# Shaping a nanobody against a Wzt C-terminal domain-containing protein

Target, from a Wzt C-terminal domain-containing protein of Baekduia soli: MTSDGRPATTLEQDRPFSVEFAFDVREPIPTLNLAVSVHNLRGIKVLDESWFDSAPPERGAPGSYVARMTLPAVLPAGSYSLSVWIGSAYETLVWEPDALGIRLEGAVEASDRVVHLRLPWEVRRTDARS

Starting nanobody: EVQLVESGGGLVQPGGSLRLSCAASGFTFSILGMAWFRQAPGKEREGVSGISTSDGRTYYADSVKGRFTISSDNAKNTVYLQMNSLRPEDTAVYYCARVFLLIVNGQIFGVEDYWGKGTLVTVSS

Predicted starting complex, target first:
């Protein structure tokens, strides 16, 4: 629970996590799209992921839906806010800004970086025989 | 502008019935769930009943199961709460709210993002 009463959860920084939400479409919504965004404490949008790039060409038929997005472990430890958008090319249908506070716990803090990739390093001393 | 307007409250004797309505406007109604909450004087607001957009499931607080029924009319963008066998402890202001359900790693969070103004239900002799 955040200080303003918003729901909150704590997750491990070094593990992926899934975001799911459900909605019902009762009349066709051509160009239906979904987006999940994540902001850090400084208000920087660190992720903004849209279903559009992976969505089938025909979409938005009436029916009940469950959407799921899995985030890889690319964010530093710290506090984040998750927002959800559902809409079309012509209108916003659902906008849930700051729907959930997320605390990522781990060893690598988000002091001055936005992402944390565990890229491989190769380090070689140049004064040694190769 | 998104608006939720409750109606149907009033004074009723114990054992009586009322039907509350919640009319939604300013958005495509059928994309999210709706819920009823109530607040008696001096008490915290509590959930009464809800209806999920994802699968049509309904939910009821234990105190109202078997007596209250939630339903919807998509053509009118309206949700109803049929309240039967009313008791004095059901006296409260009843509010409807739009509800968004969010699931993160299997944990469920409810987000009530729009609230109506409420309608008063009084159950007394």
């Amino acid at each position: 629970m955040t200080s303003d009463g918003r729901p909150a959860t704590t997750l491990e920084q070094d593990r992926p996590f899934s975001v799911e939400f459900a909605f019902d479409v009762r009349e066709p919504i051509p160009t239906l799209n979904l987006a999940v965004s994540v902001h850090n404490l400084r208000g920087i949008k660190v992720l903004d992921e849209s279903w559009f790039d992976s969505a089938p060409p025909e979409r938005g038929a009436p029916g009940s839906y469950v959407a799921r997005m899995t985030l890889p472990a690319v964010l530093p430890a710290g506090s984040y806010s998750l927002s959800v958008w559902i809409g079309s090319a012509y209108e916003t249908l659902v906008w849930e800004p700051d729907a959930l506070g997320i605390r990522l716990e781990g060893a690598v803090e988000a002091s001055d970086r936005v992402v944390h990739l565990r890229l491989p390093w190769e380090v070689r001393r140049t004064d040694a025989r190769s | 502008e998104v608006q939720l307007v409750e109606s149907g409250g009033g004074l009723v004797q114990p054992g009586g019935s009322l039907r509350l309505s919640c009319a939604a406007s300013g958005f495509t109604f059928s994309i999210l769930g709706m819920a009823w909450f109530r607040q008696a004087p001096g008490k915290e607001r509590e959930g009464v009943s809800g209806i999920s957009t994802s699968d049509g499931r309904t939910y009821y607080a234990d105190s109202v199961k078997g007596r209250f029924t939630i339903s919807s009319d998509n053509a009118k963008n309206t949700v109803y709460l049929q309240m039967n066998s009313l008791r004095p402890e059901d006296t409260a202001v009843y509010y409807c709210a739009r509800v968004f359900l969010l699931i993160v790693n299997g944990q469920i969070f409810g987000v009530e993002d729009y609230w109506g103004k409420g309608t008063l239900v009084t159950v007394s002799s």

The site consists mostly of strands. The target offers hydrophobic side chains, including Phe21, Phe23, Val84, Val94 and Leu100, alongside charged Glu20, Asp24, Arg26 and Glu96. Of its binding loops (CDRs), the starting nanobody mainly uses CDR3, with help from CDR1. Numbering runs sequentially along each chain and follows no antibody scheme.

All structures and outcomes here are computed predictions, with no laboratory measurements behind them. Each variant is made from and compared with the current lead, initially the starting nanobody.

## 1. L102G

Problem: How does the binder fare with L102G in CDR3?

Solution: It ranks far worse and is dropped. Binder Leu102 rests against target Leu82 and Leu100, whereas the glycine variant has no reliable modelled placement. Removing the side chain probably empties a hydrophobic contact and loosens the loop.

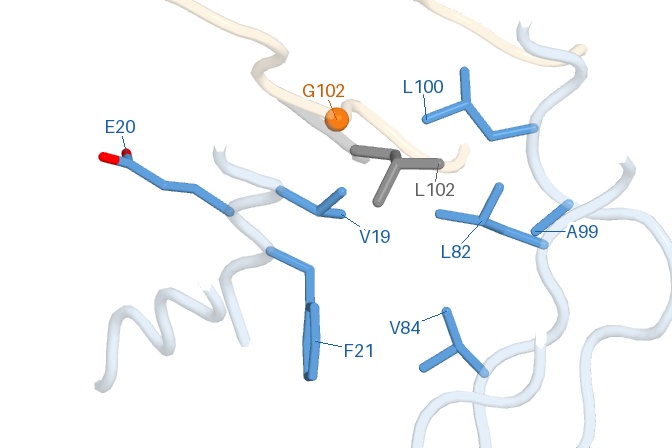
L102G is shown near target Phe21, Leu82 and Leu100, with the old side chain gray, the new residue orange and target residues blue. The close-ups each come from a single predicted structure, whose polar contacts are dashed; only those that persist from model to model count as bonds in the text.

## 2. L32N, F100I, Q107R, F109L

Problem: What follows from L32N in CDR1 with F100I, Q107R and F109L in CDR3?

Solution: The variant ranks far worse, so the current lead stays. Originally, binder Phe100 contacts target Phe21, Val84 and Glu96, and binder Phe109 covers target Pro7, Thr9 and Leu100. Binder Gln107 hydrogen-bonds to target Thr9, while binder Leu32 grazes target Ala22. The new arrangement is uncertain, and no single mutation can be blamed.

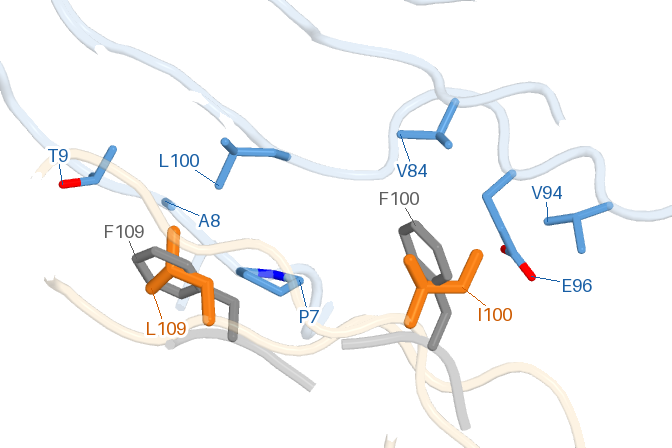
F109L and F100I appear with target Pro7, Thr9, Val84 and Glu96.

## 3. F109Y

Problem: What does adding a hydroxyl through F109Y do in CDR3?

Solution: The ranking is about the same, and the mutation is not kept. Binder Tyr109 preserves the ring's contacts with target Pro7, Thr9 and Leu100. It gains a hydrogen bond to that threonine as binder Gln107 loses its own, so the changes may cancel.

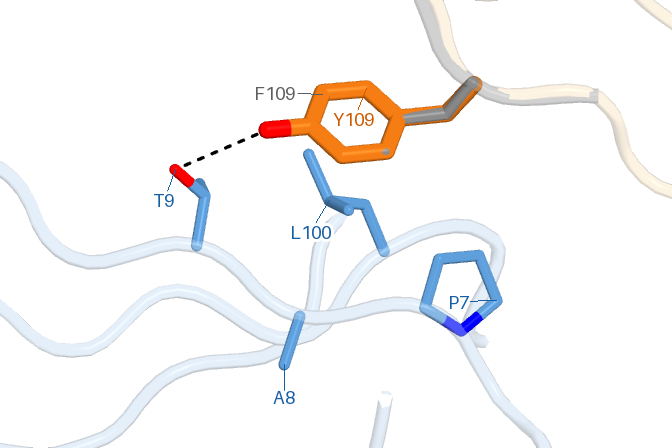
F109Y is shown beside target Pro7, Thr9 and Leu100.

## 4. V104S

Problem: Where does V104S, in CDR3, leave the design?

Solution: It ranks far worse, and valine stays. Binder Val104 nestles against target Leu11 and Leu100; with serine, no dependable complex emerges. A small polar side chain is probably a poor partner for these leucines.

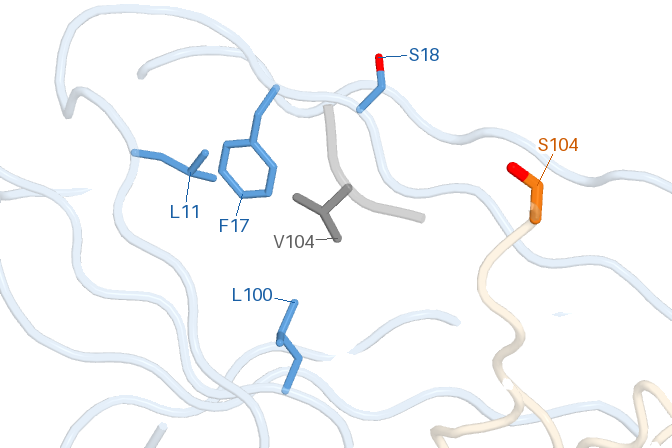
V104S is laid onto the earlier pose, near target Leu11, Phe17 and Leu100.

## 5. S54T, N105L

Problem: How do S54T in CDR2 and N105L in CDR3 fare together?

Solution: The pair ranks far worse and is discarded. Binder Ser54 only brushes target Ala22 and Ser64, but binder Asn105 lies against target Phe17 and bonds to the backbone of target Ser18 through both backbone and side chain. Leucine cannot make the side-chain bond. That may explain the variant's uncertain placement, though S54T could contribute.

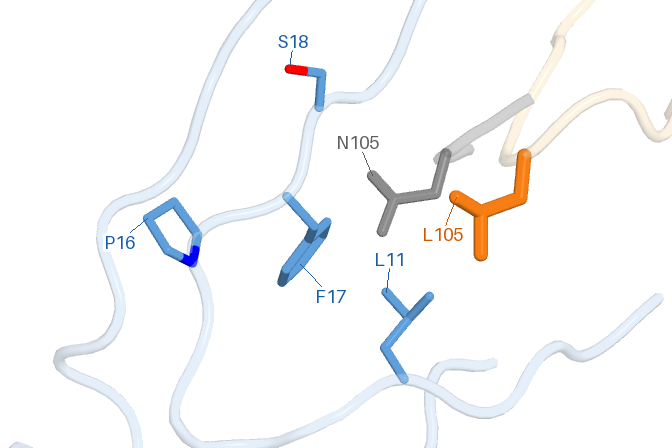
N105L appears with target Leu11, Phe17 and Ser18.

## 6. L101V, V111P

Problem: What is the effect of L101V and V111P in CDR3?

Solution: This variant ranks far worse, and neither mutation is kept. Binder Leu101 skims target Glu20, Phe21 and Ala22, and binder Val111 meets target Ala99. After mutation, the model cannot settle on a position. Proline restricts the backbone and valine branches close to it, so either might distort the loop.

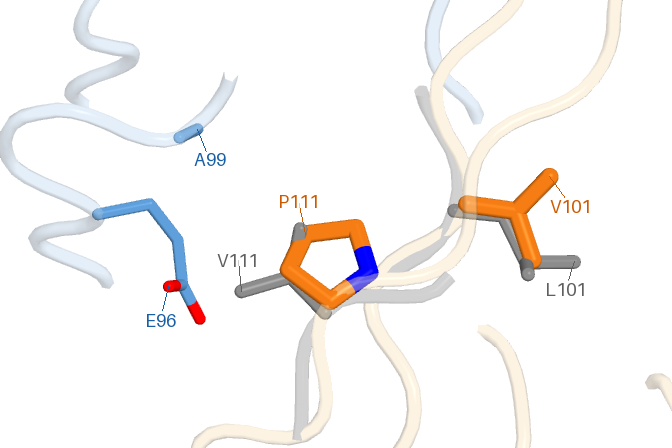
L101V and V111P are shown with target Glu96 and Ala99.

## 7. S30T, F109Y

Problem: What happens when F109Y is paired with S30T in CDR1?

Solution: The variant ranks roughly level with the current lead, which stays. Binder Ser30 hydrogen-bonds to target Arg26, whereas Thr30 only grazes target Phe23, Asp24 and Arg26. Binder Tyr109 again bonds to target Thr9, and binder Phe100 picks up target Val94, with no evident net benefit.

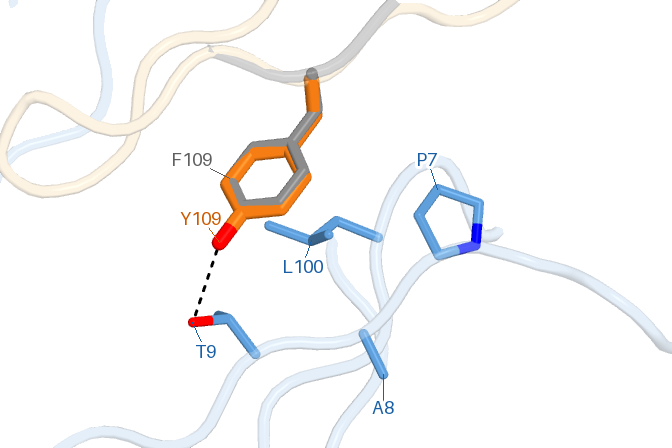
F109Y appears among target Pro7, Ala8, Thr9 and Leu100.

## 8. T53E

Problem: How does adding a charge to CDR2 with T53E affect the ranking?

Solution: It hardly moves, so threonine stays. Binder Thr53 scarcely reaches target Asp24, while Glu53 forms a salt bridge with target Arg26. Binder Phe100 also gains target Val94, and binder Leu102 trades target Leu82 for Phe21. The salt bridge may only repay the cost of pulling its charges from water.

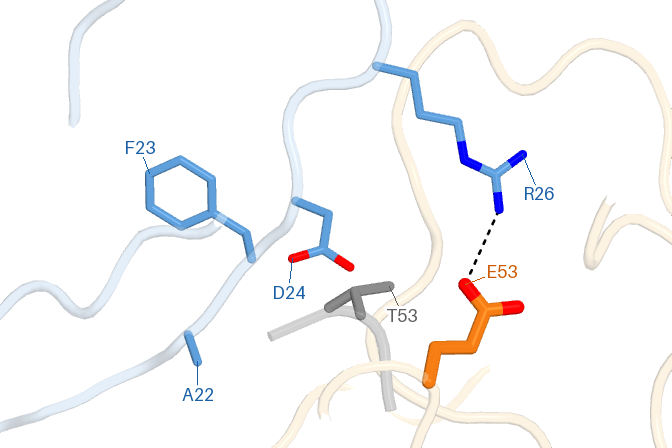
T53E is shown near target Asp24 and Arg26.

## 9. I31L

Problem: Does moving a side-chain branch with I31L matter in CDR1?

Solution: The ranking is essentially unchanged, as is the current lead. Binder Ile31 contacts target Phe23 and Val94, while Leu31 keeps only the valine contact. This position seems to tolerate some variation in hydrophobic shape.

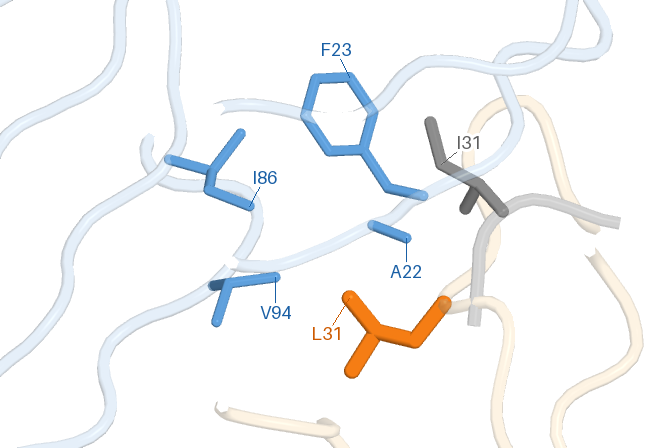
I31L appears near target Phe23 and Val94, with the old binder laid onto the new pose.

## 10. S52L, F100I, F109Y, V111I

Problem: What comes of S52L in CDR2 with F100I, F109Y and V111I in CDR3?

Solution: The variant ranks better and becomes the current lead. Binder Ser52 has no lasting contact, but Leu52 reaches target Ala22, Phe23, Asp24 and Ser64. Binder Ile100 moves to target Phe23, Ile86 and Val94. Binder residue 111 leaves target Ala99 and takes over the former partners of binder Phe100: target Phe21, Val84 and Glu96. Binder Tyr109 retains target Pro7 and Leu100.

The whole nanobody shifts. Its Ser30 and Leu32 gain backbone hydrogen bonds with target Arg26 and Asp24, while its Asn105 loses target Phe17 and backbone pairing with Ser18. The mutations may cooperate in repacking the hydrophobic surface, but none can be credited alone.

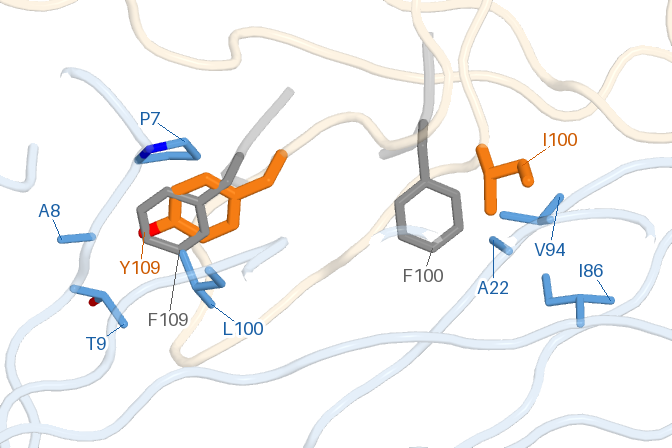
F100I and F109Y are shown with target Pro7, Ile86, Val94 and Leu100.

## 11. L32K, L101Q, L102D, I103Y

Problem: How does L32K in CDR1 fare with L101Q, L102D and I103Y in CDR3?

Solution: The set ranks far worse and is dropped. In the current lead, binder Leu32, Leu101 and Ile103 pair with the backbone of target Asp24, Ala22 and Glu20, respectively, and binder Leu102 sits against target Phe21 and Leu100. The variant cannot be placed reliably. Aspartate among hydrophobic partners is a plausible cause, though it is not tested separately.

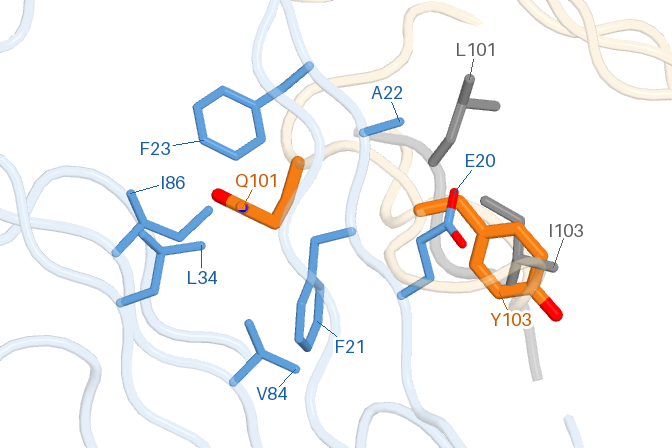
I103Y and L101Q are laid onto the earlier pose, beside target Glu20, Phe21 and Ala22.

## 12. I31V, R57V

Problem: What results from I31V in CDR1 and R57V in CDR2?

Solution: The pair ranks better, and both mutations carry forward. Binder Ile31 contacts target Phe23, Ile29 and Leu93, whereas Val31 keeps only the phenylalanine. Binder Arg57 leans on target Val66, which Val57 merely brushes. These diminished contacts do not explain the gain.

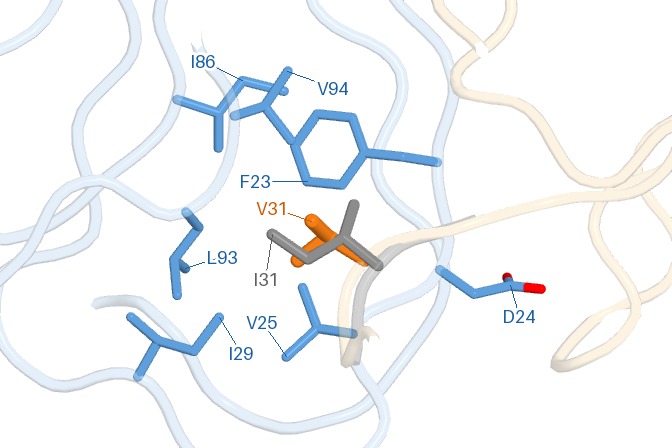
I31V appears with target Phe23, Ile29 and Leu93.

## 13. L102I, V104E

Problem: Where do L102I and V104E in CDR3 place the design?

Solution: It ranks far worse, so both are discarded. Binder Leu102 contacts target Phe21 and Leu100, and binder Val104 now meets target Val19 and Leu100. The variant yields no trustworthy arrangement. Glutamate, like serine earlier, probably suits this nonpolar spot poorly, although the altered branching at 102 may also matter.

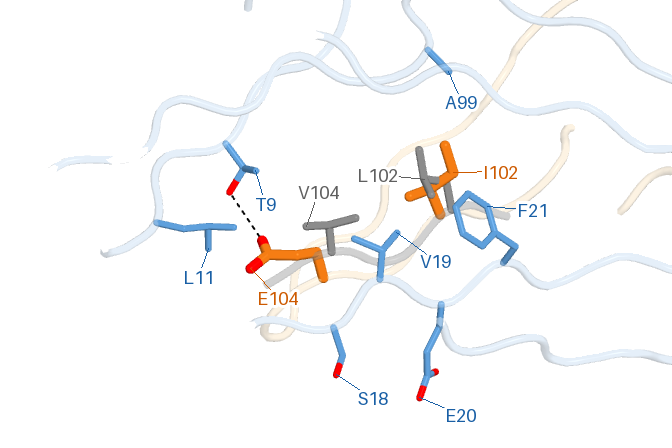
V104E and L102I are shown near target Leu11, Val19 and Phe21.

## 14. E112T

Problem: What does removing a CDR3 charge with E112T do?

Solution: The variant ranks worse and is not kept. Binder Glu112 just reaches target Glu96, while Thr112 has no consistent partner. Binder Ile111 also loses target Phe21, as binder Val31 gains target Ile86. Removing an acid near another acid might seem helpful, and the contacts give no clear reason for the decline.

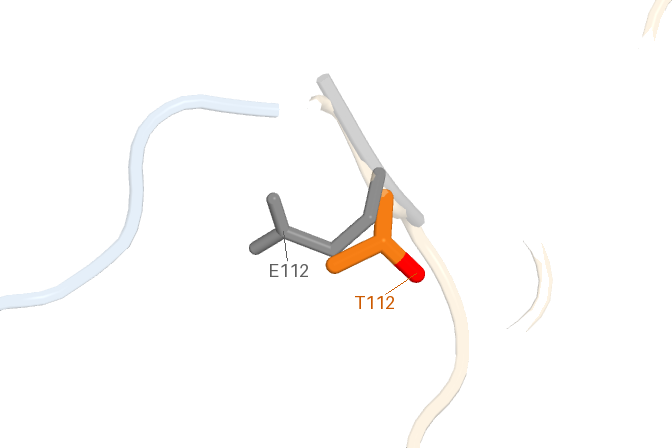
E112T is shown with no target residue close enough to draw.

## 15. E112D

Problem: How does E112D, a shorter acid at the same position, compare?

Solution: It ranks better and becomes the current lead. Where binder Glu112 only grazes target Glu96, Asp112 forms a backbone-mediated hydrogen bond with it and rests against target Val94. Elsewhere, binder Leu32 gains target Arg26, and binder Arg98 no longer sits near that like charge. The shorter side chain may let the loop settle closer, though threonine's result suggests that small size alone is insufficient.

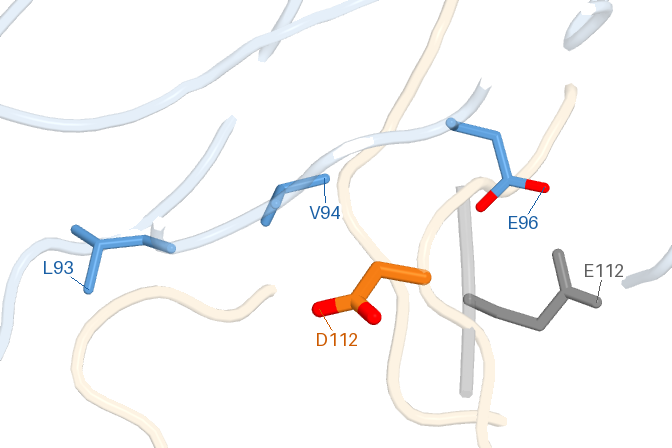
E112D appears beside target Leu93, Val94 and Glu96.

## 16. F27Y, L102F, I111F, D113N

Problem: What follows from F27Y in CDR1 with L102F, I111F and D113N in CDR3?

Solution: The combination ranks far worse and is dropped. Binder residue 27 goes from brushing target Arg26 to packing and hydrogen-bonding with it. Binder Phe102 keeps target Phe21 and Leu100, binder Phe111 adds target Val94 to Val84 and Glu96, and binder residue 113 still lacks a steady partner. The contacts do not explain the loss, though the larger rings might strain the fit.

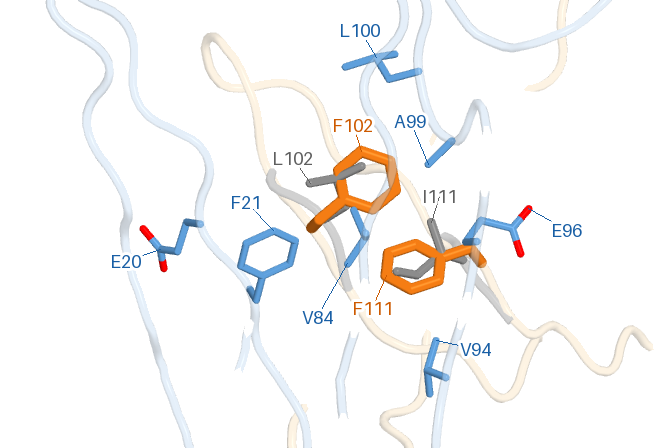
L102F and I111F are shown with target Phe21, Val84, Val94 and Leu100.

## 17. L52K, S54N, L102Y, I103M

Problem: How do L52K and S54N in CDR2 combine with L102Y and I103M in CDR3?

Solution: Together they rank far worse, leaving the current lead in place. Binder Leu52 covers target Ala22, Phe23 and Ser64, and binder Ser54 fits against target Asp24 and Gly63. Binder Leu102 meets target Phe21 and Leu100, while binder Ile103 pairs with the backbone of target Glu20. The variant's position is unresolved; charge at 52 or polar bulk at 102 could be responsible.

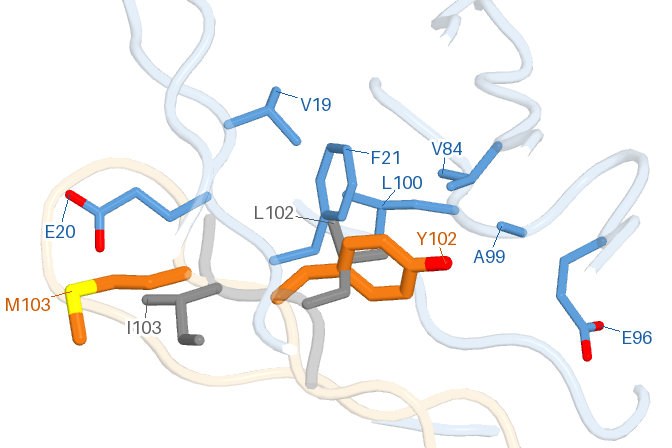
L102Y and I103M appear near target Glu20, Phe21 and Leu100.

## 18. V31I, L52R, Y109F, I111V

Problem: What happens when L52R in CDR2 accompanies the reversions V31I, Y109F and I111V?

Solution: The variant ranks far worse and is set aside. Binder Val31 and Leu52 share target Phe23, binder Tyr109 covers target Pro7 and Leu100, and binder Ile111 meets target Val84 and Glu96. No convincing complex is predicted after mutation. The restored residues all occur in the starting complex, which casts suspicion on arginine, but their surroundings have since changed.

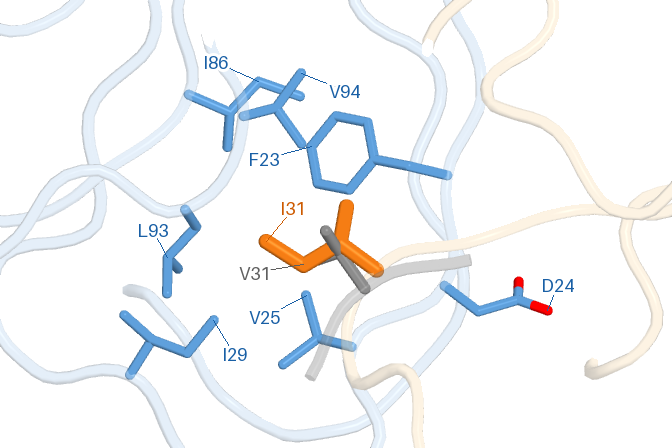
V31I is shown with target Phe23, Ile29 and Ile86.

## What the target wants from a binder

The best design overall is variant 15: EVQLVESGGGLVQPGGSLRLSCAASGFTFSVLGMAWFRQAPGKEREGVSGILTSDGVTYYADSVKGRFTISSDNAKNTVYLQMNSLRPEDTAVYYCARVILLIVNGQIYGIDDYWGKGTLVTVSS

It carries I31V, S52L, R57V, F100I, F109Y, V111I and E112D, ranks far better than the start, and has a confidently predicted interface.

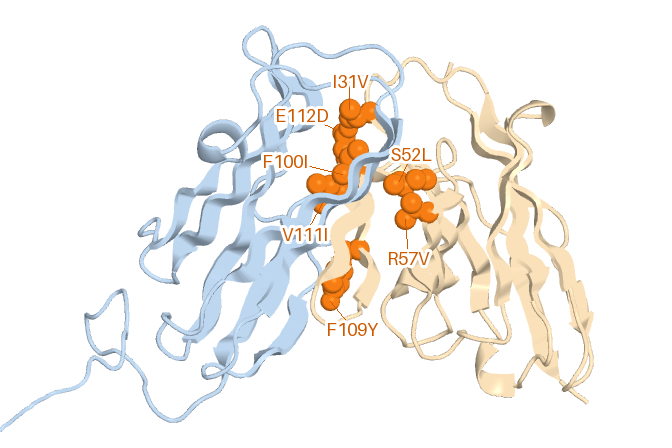
The whole final complex shows the target in pale blue, the binder in pale orange and side chains that differ from the start as orange spheres.

The predictions favor a binder that pairs with the target's backbone, using binder residues 103, 101, 32 and 30 against target Glu20, Ala22, Asp24 and Arg26, respectively. Beside this pairing, they favor aliphatic side chains in CDR3: Ile100 on target Phe23 and Ile86, Leu102 on target Phe21 and Leu100, Val104 on target Val19 and Leu100, and Ile111 on target Val84 and Glu96. Binder Val31 and Leu52 extend the packing around target Phe23, an aromatic ring at binder 109 covers target Pro7, and aspartate is preferred at binder 112. Single mutations support the choices at 102, 104 and 112, while the others rest mainly on combinations and modelled contacts.

The predictions disfavor glycine at binder 102 and polar residues at 104. With less certainty, because the mutations come in groups, they also disfavor charge or aromatic bulk at 102, positive charge at 52, and proline or phenylalanine at 111. An added hydrogen bond or salt bridge does not by itself ensure stronger predicted binding.